Interviewer: The target is a 2Fe-2S iron-sulfur cluster-binding protein from Pseudonocardia: MERSRMAGRIRVLPSGVTFHVADDESVFAAATRQGVRWPSVCQGDCECGVCYMVVEDGADRLNPRSRQEADRLALGLKANEPRARLACRTHLHGDVTVTRRGVRAHG

The starting design is an 81-residue minibinder: NKKEKLIRLIIRAFRRFLEYVRRFIEKFFRRRLENRENQDEEDEPITEEDIIEFIDIMRDMIAHFLRLIRLLLEEILKEQQ

This is the structural model for those sequences.
Amino acid sequence: MERSRMAGRIRVLPSGVTFHVADDESVFAAATRQGVRWPSVCQGDCECGVCYMVVEDGADRLNPRSRQEADRLALGLKANEPRARLACRTHLHGDVTVTRRGVRAHG
Amino acid sequence: NKKEKLIRLIIRAFRRFLEYVRRFIEKFFRRRLENRENQDEEDEPITEEDIIEFIDIMRDMIAHFLRLIRLLLEEILKEQQ
Repeated sequence: MERSRMAGRIRVLPSGVTFHVADDESVFAAATRQGVRWPSVCQGDCECGVCYMVVEDGADRLNPRSRQEADRLALGLKANEPRARLACRTHLHGDVTVTRRGVRAHG
Repeated sequence: NKKEKLIRLIIRAFRRFLEYVRRFIEKFFRRRLENRENQDEEDEPITEEDIIEFIDIMRDMIAHFLRLIRLLLEEILKEQQ
């Protein structure tokens, strides 16, 4: 019963890729598990910061941004984008829509 | 020590940058690195999307590297006061 809870579905623009994210996994981990290529150079350890995304809808359905995530975002291209999150640190509590160029259905 | 932490982060950022560029070049030049034209097909040809992705990642890694350097220089200047 509790194992069947779906955390949400994510839609990634501009590609249109959509996939499910379970309640115990990050957006990046869910993408990897389902063969969705997310741009990355750190294999999900979240130190490189290139797994960013811009949240277009559903920001209130995400886990809170940790201090570590905010610090890393402040040191990258999206430092001035308040809607930015790191896919490897983001968990869903509902459906969301994000923008990240380079996300592909398989790699 | 804050300076030591920043220096380690800068070095790590630089190493990741070089490794990423190396992997991209190897993907593009795989036939040459394997000594002559290999009869095996490449996983995929280099596409416009691959180039755009490379540029986006390079921009972020460079921005990160430069911001770390700025933080280190600011810390050094604070110590001189």

How does it sit?

Designer: It has no reliable predicted placement on the target. All structures and binding outcomes here are computational estimates, and none has been measured.

Interviewer: Each design is compared with the best so far, the incumbent. What do D50S and D60E do in the binder's second helix?

Designer: They score above the start, and this design becomes the incumbent. E60 rests against target Y52 and L77 and hydrogen-bonds to the L77 backbone, while S50 makes no lasting contact. Glutamate's extra reach may matter, though neither mutation is tested alone.

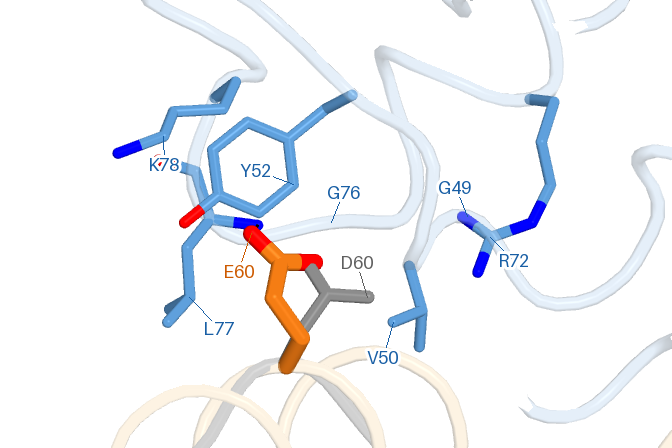
D60E near target Y52 and L77, with the old side chain gray, the new one orange and target residues blue. Each close-up shows one of several predicted models, with close polar atoms joined by dashes; the text goes by what most predictions agree on, which may be fewer bonds.

Interviewer: What about E53D and I57T, on the same helix?

Designer: The design scores far below the incumbent. E53 forms salt bridges with target R37 and R104, and I57 lies against target V50, but the variant cannot be placed reliably. A shorter acid and a smaller, more polar neighbor may together undermine this pose.

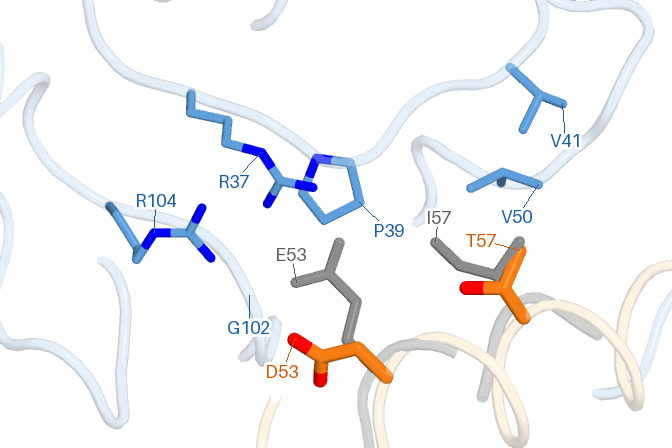
E53D and I57T laid onto the earlier pose, near target R37, V50 and R104.

Interviewer: And F17L, in the first helix?

Designer: It scores about level, so the incumbent stays. Neither side chain keeps contact with the target.

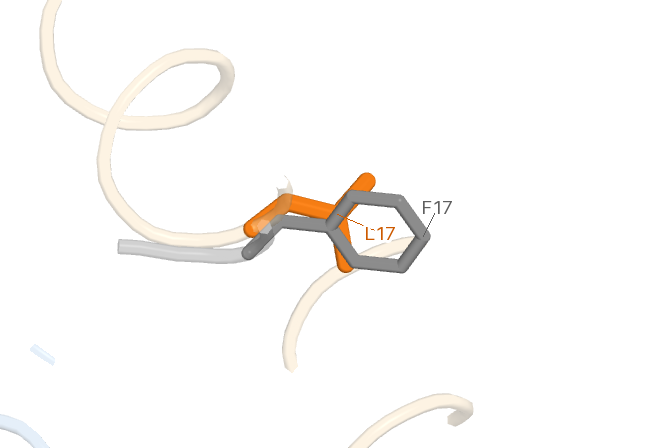
F17L, with no target residue close enough to draw.

Interviewer: How do E53K, I57K, H64Y and L68E fare?

Designer: They are expected to hurt greatly, leaving no dependable pose. In the incumbent, H64 touches target R72 and L75, and L68 grazes that leucine. K53 probably repels the target arginines, while K57 and E68 put charges beside hydrophobic surface.

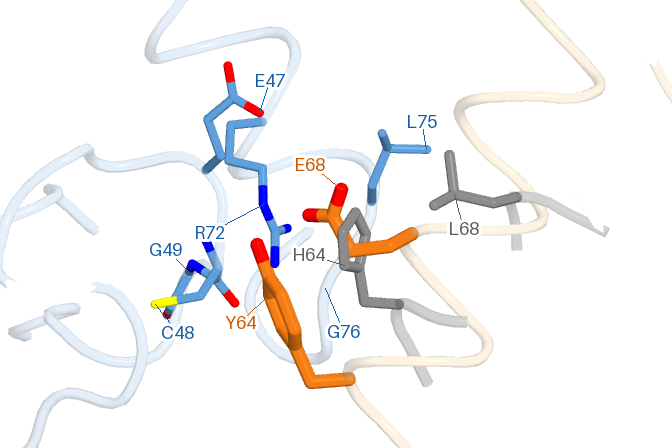
H64Y and L68E laid onto the earlier pose, near target R72 and L75.

Interviewer: What happens with E60Y, M61Y and R67T?

Designer: The modelled interaction gets much weaker, and the placement becomes uncertain. Besides E60, this replaces M61, which lies against target V41, and R67, which reaches target L75 and the G76 backbone. The rings may be too bulky, or threonine too short.

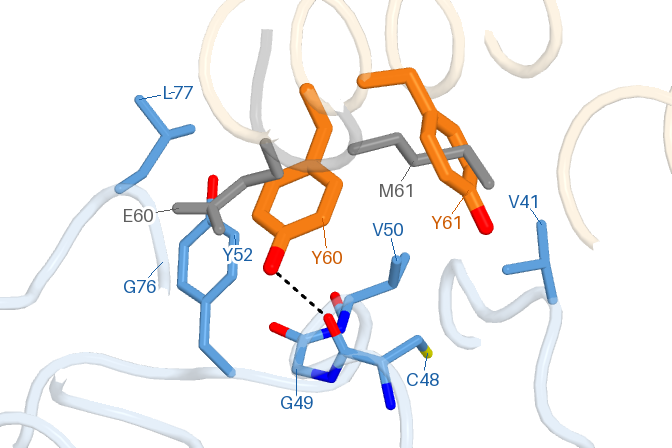
E60Y and M61Y near target V41, Y52 and L77.

Interviewer: And F17L together with E49Q?

Designer: That pair scores far below the incumbent, without a trustworthy pose. Since F17L alone changes little, suspicion falls on removing the charge of binder E49. It has no steady target partner here, however, so the contacts don't explain the result.

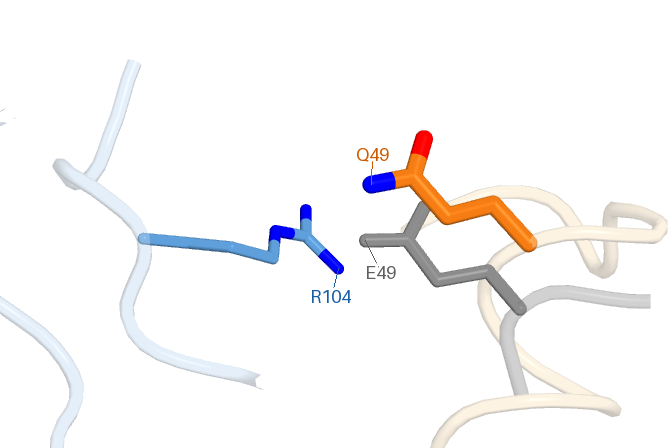
E49Q near target R104.

Interviewer: What comes of K3A, A13N, E53D and H64I?

Designer: The modelled interaction gets stronger, and all four carry forward. N13 hydrogen-bonds to target R72 and the E47 backbone, where alanine has no partner. D53 retains the bridges to target R37 and R104, so aspartate is acceptable here. Position 64 trades target R72 and L75 for hydrophobic L77, and position 3 stays out of contact.

The pose also shifts. Binder L6 meets target L75 and binder R16 gains contacts with target C42 and D45, while binder D56 and R59 lose contacts. No single mutation can take the credit.

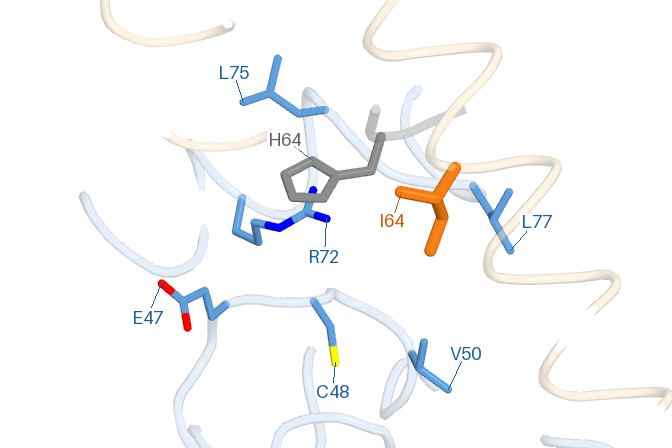
H64I near target R72, L75 and L77.

Interviewer: What does R16Y do on its own?

Designer: It is expected to help, and it joins the incumbent. Arginine forms salt bridges with target D45 and E47 and bonds to the C42 backbone. Tyrosine lies against all three loop residues and hydrogen-bonds to D45. Although binder N13 loses its bond to target R72, this loop apparently prefers a broad ring with a polar tip to a positive charge.

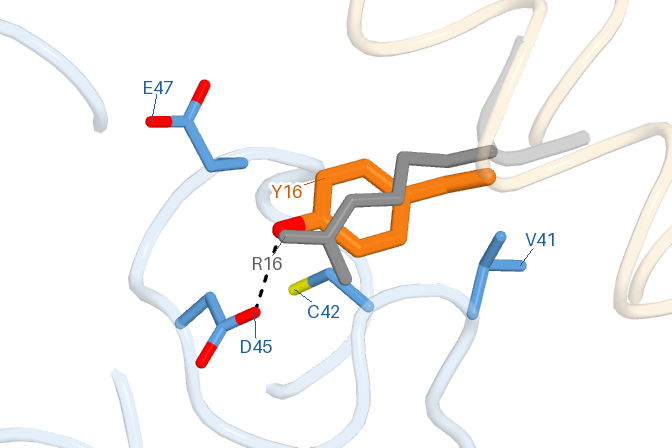
R16Y near target C42, D45 and E47.

Interviewer: How about N13G, Y16L and E49K?

Designer: This design scores far below the incumbent. Glycine loses the bond to the target's E47 backbone, and leucine retains only E47 among tyrosine's partners. Binder E49, which now forms a salt bridge with target R104, becomes a lysine that only brushes it, plausibly through repulsion. Binder L6 also leaves target L75.

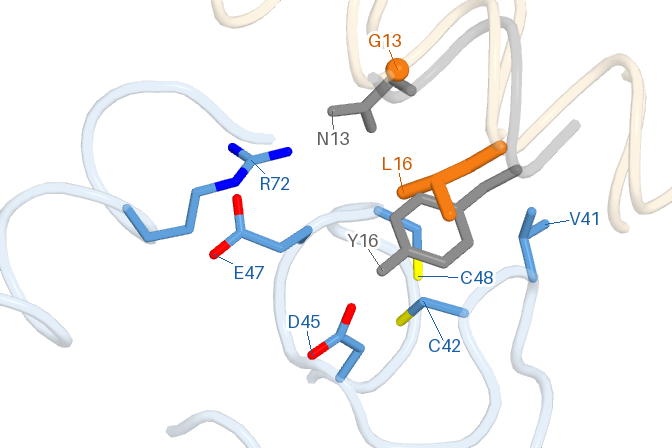
Y16L and N13G near target C42, D45 and E47.

Interviewer: And V21I with I57T?

Designer: The modelled interaction is essentially unchanged, so neither is kept. Position 21 makes no lasting contact either way. Position 57 exchanges packing against target P39 for a hydrogen bond to target R37, perhaps an even trade, while binder M61 moves from target V50 to C48.

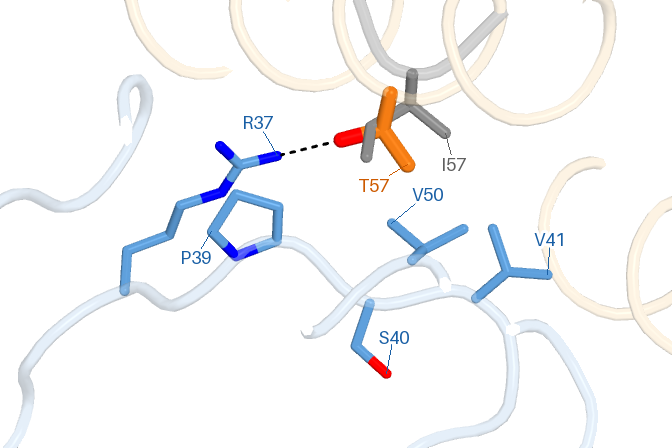
I57T near target R37 and P39.

Interviewer: What do L9H, R23K, I57F and R67Q give?

Designer: A much weaker modelled interaction, with no settled pose. Binder L9 and R23 only skim the target, but R67 hydrogen-bonds to the backbone of target A74 and G76. Glutamine may fall short of that loop, or phenylalanine may crowd target P39.

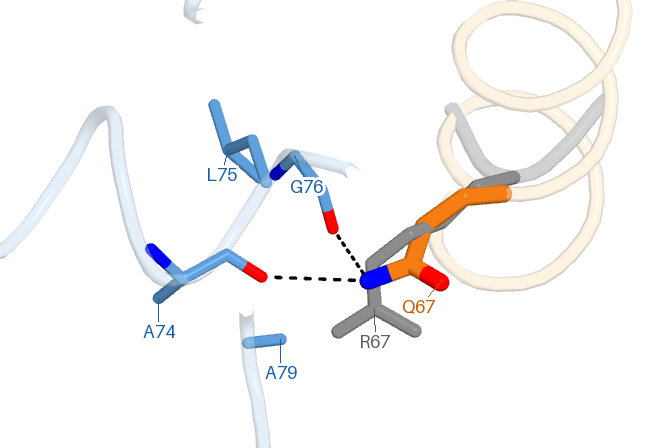
R67Q near target A74, L75 and G76.

Interviewer: What about N13R, I57W and I64L?

Designer: They are expected to hurt badly, and no reliable placement emerges. The original residues touch target E47, P39 and L77 respectively. Arginine and tryptophan may be too large for their sites, although leucine's different branching could also contribute.

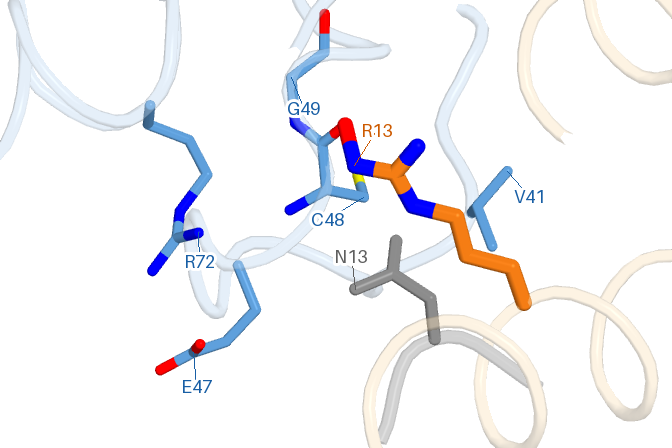
N13R near target E47, C48 and R72.

Interviewer: How does the design with D53E, E60M, R67F and L68N compare?

Designer: It scores far below the incumbent. E53 keeps target R104 but loses R37. M60 touches target V50 and L77, but lacks glutamate's hydrogen bond to target Y52 and salt bridge with R100. F67 swaps backbone bonds for packing against target L75 and A79, while N68 bonds to the L75 backbone. The new contacts seem a poor replacement for the lost polar ones.

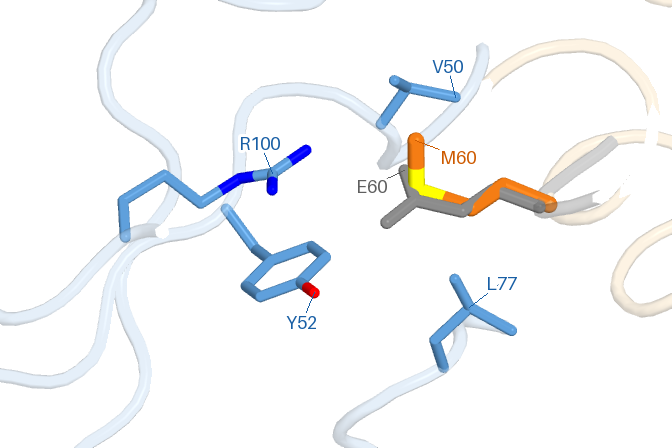
E60M near target Y52, L77 and R100.

Interviewer: And L6E, Y16F and I57D?

Designer: The modelled interaction gets weaker. E6 gives up leucine's contact with target L75. F16 preserves the ring's packing but has no hydroxyl to bond with target D45. D57 leaves target P39 for a salt bridge with R37, which apparently fails to compensate.

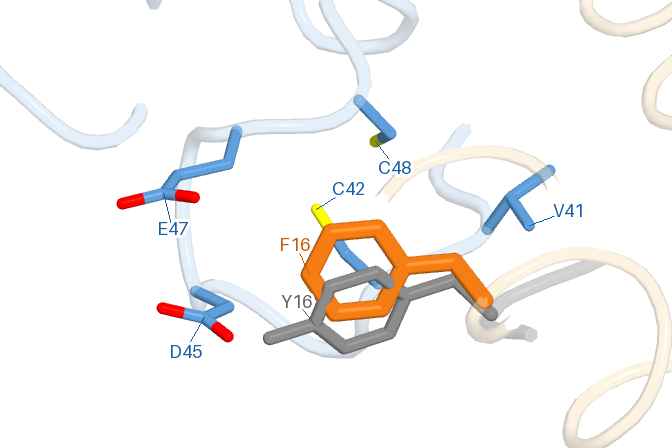
Y16F near target C42, D45 and E47.

Interviewer: What does I64V do?

Designer: It scores about the same, and isoleucine stays. Both side chains rest against target L77. Binder R67 and L71 gain packing with target L75 while binder M61 loses target V50, and these changes may balance.

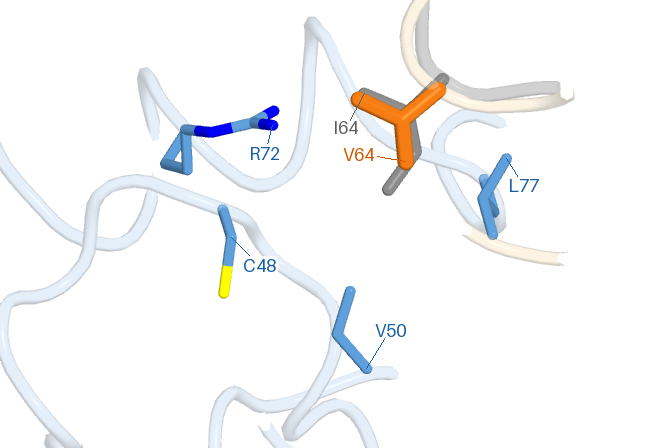
I64V near target V50 and L77.

Interviewer: How do L9V, I57T and L68M fare?

Designer: They score above the incumbent and are carried forward. V9 settles against target R72 and M68 against target L75, where the leucines make only glancing contact. T57 again bonds to target R37, and binder N13 gains target C48. Since I57T makes little difference alongside V21I, closer packing at 9 or 68 is a plausible cause, though neither is isolated.

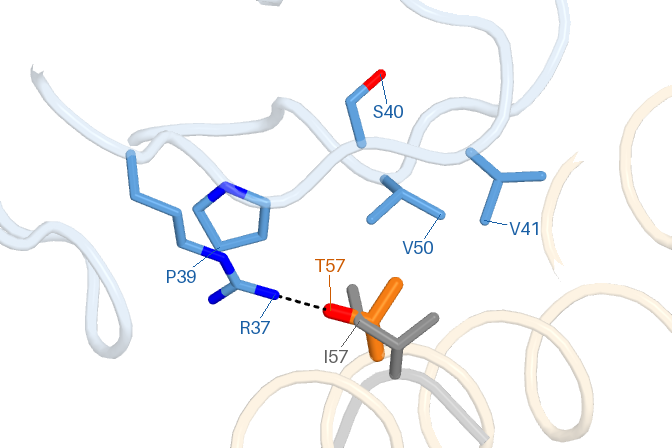
I57T near target R37, P39 and V50.

Interviewer: What about Y16D, Y20W, E44V and D53E?

Designer: Together they are expected to hurt. D16 hardly reaches the loop that tyrosine covers, and it brings negative charge near target E47. W20 keeps tyrosine's contact with target V41 and adds a bond to the S40 backbone. E53 keeps its salt bridges but loses its other contacts with target R37, and binder loop position 44 stays unengaged. Losing the ring at 16 seems the likeliest cost.

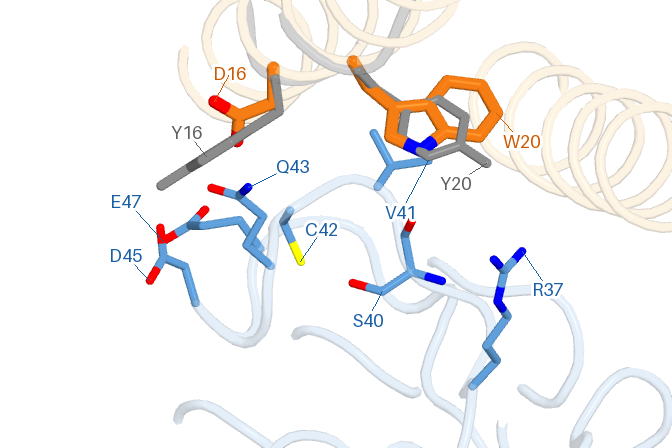
Y16D and Y20W near target S40, V41, D45 and E47.

Interviewer: And E44D, D53G and E60A?

Designer: The modelled interaction gets far weaker, with no credible pose. E44 has no steady partner, but D53 and E60 pair with target R37, R104 and R100. Removing those acids probably removes important anchors, and glycine may also loosen the helix.

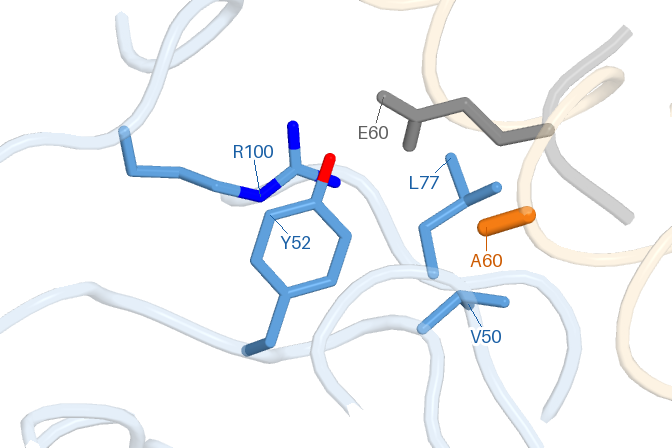
E60A near target Y52, L77 and R100.

Interviewer: Which design is best overall?

Designer: The one combining K3A, L9V, A13N, R16Y, D50S, E53D, I57T, D60E, H64I and L68M. It scores far above the start and has a confidently predicted interface.

Its sequence is: NKAEKLIRVIIRNFRYFLEYVRRFIEKFFRRRLENRENQDEEDEPITEESIIDFIDTMREMIAIFLRMIRLLLEEILKEQQ

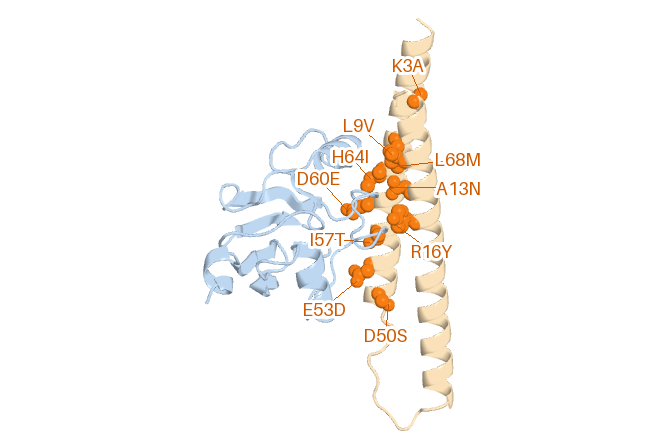
The whole final complex, with the target pale blue, the binder pale orange and side chains that differ from the start as orange spheres.

Interviewer: What does this target want from a binder?

Designer: The predictions favor two helices that combine polar anchors with hydrophobic packing. On the first, tyrosine at 16 covers target C42, D45 and E47, the only gain traced to a single mutation. Asparagine at 13 bonds to the neighboring target backbone, V9 meets target R72, and Y20 covers target V41.

On the second, they favor acids at 49, 53 and 60, facing target R104, R37 and R100, and arginine at 67 for the backbone of target A74 to G76. Position 57 accepts threonine or isoleucine, and 64 isoleucine or valine. Binder M61 and I64 cover the target's hydrophobic patch around V50 and L77, while binder L6, M68 and L71 gather around target L75.

The predictions disfavor designs that neutralize or reverse those acids, remove the ring at 16, replace R67, or put bulky residues at 13 or 57, although these warnings all come from mutations made in combination.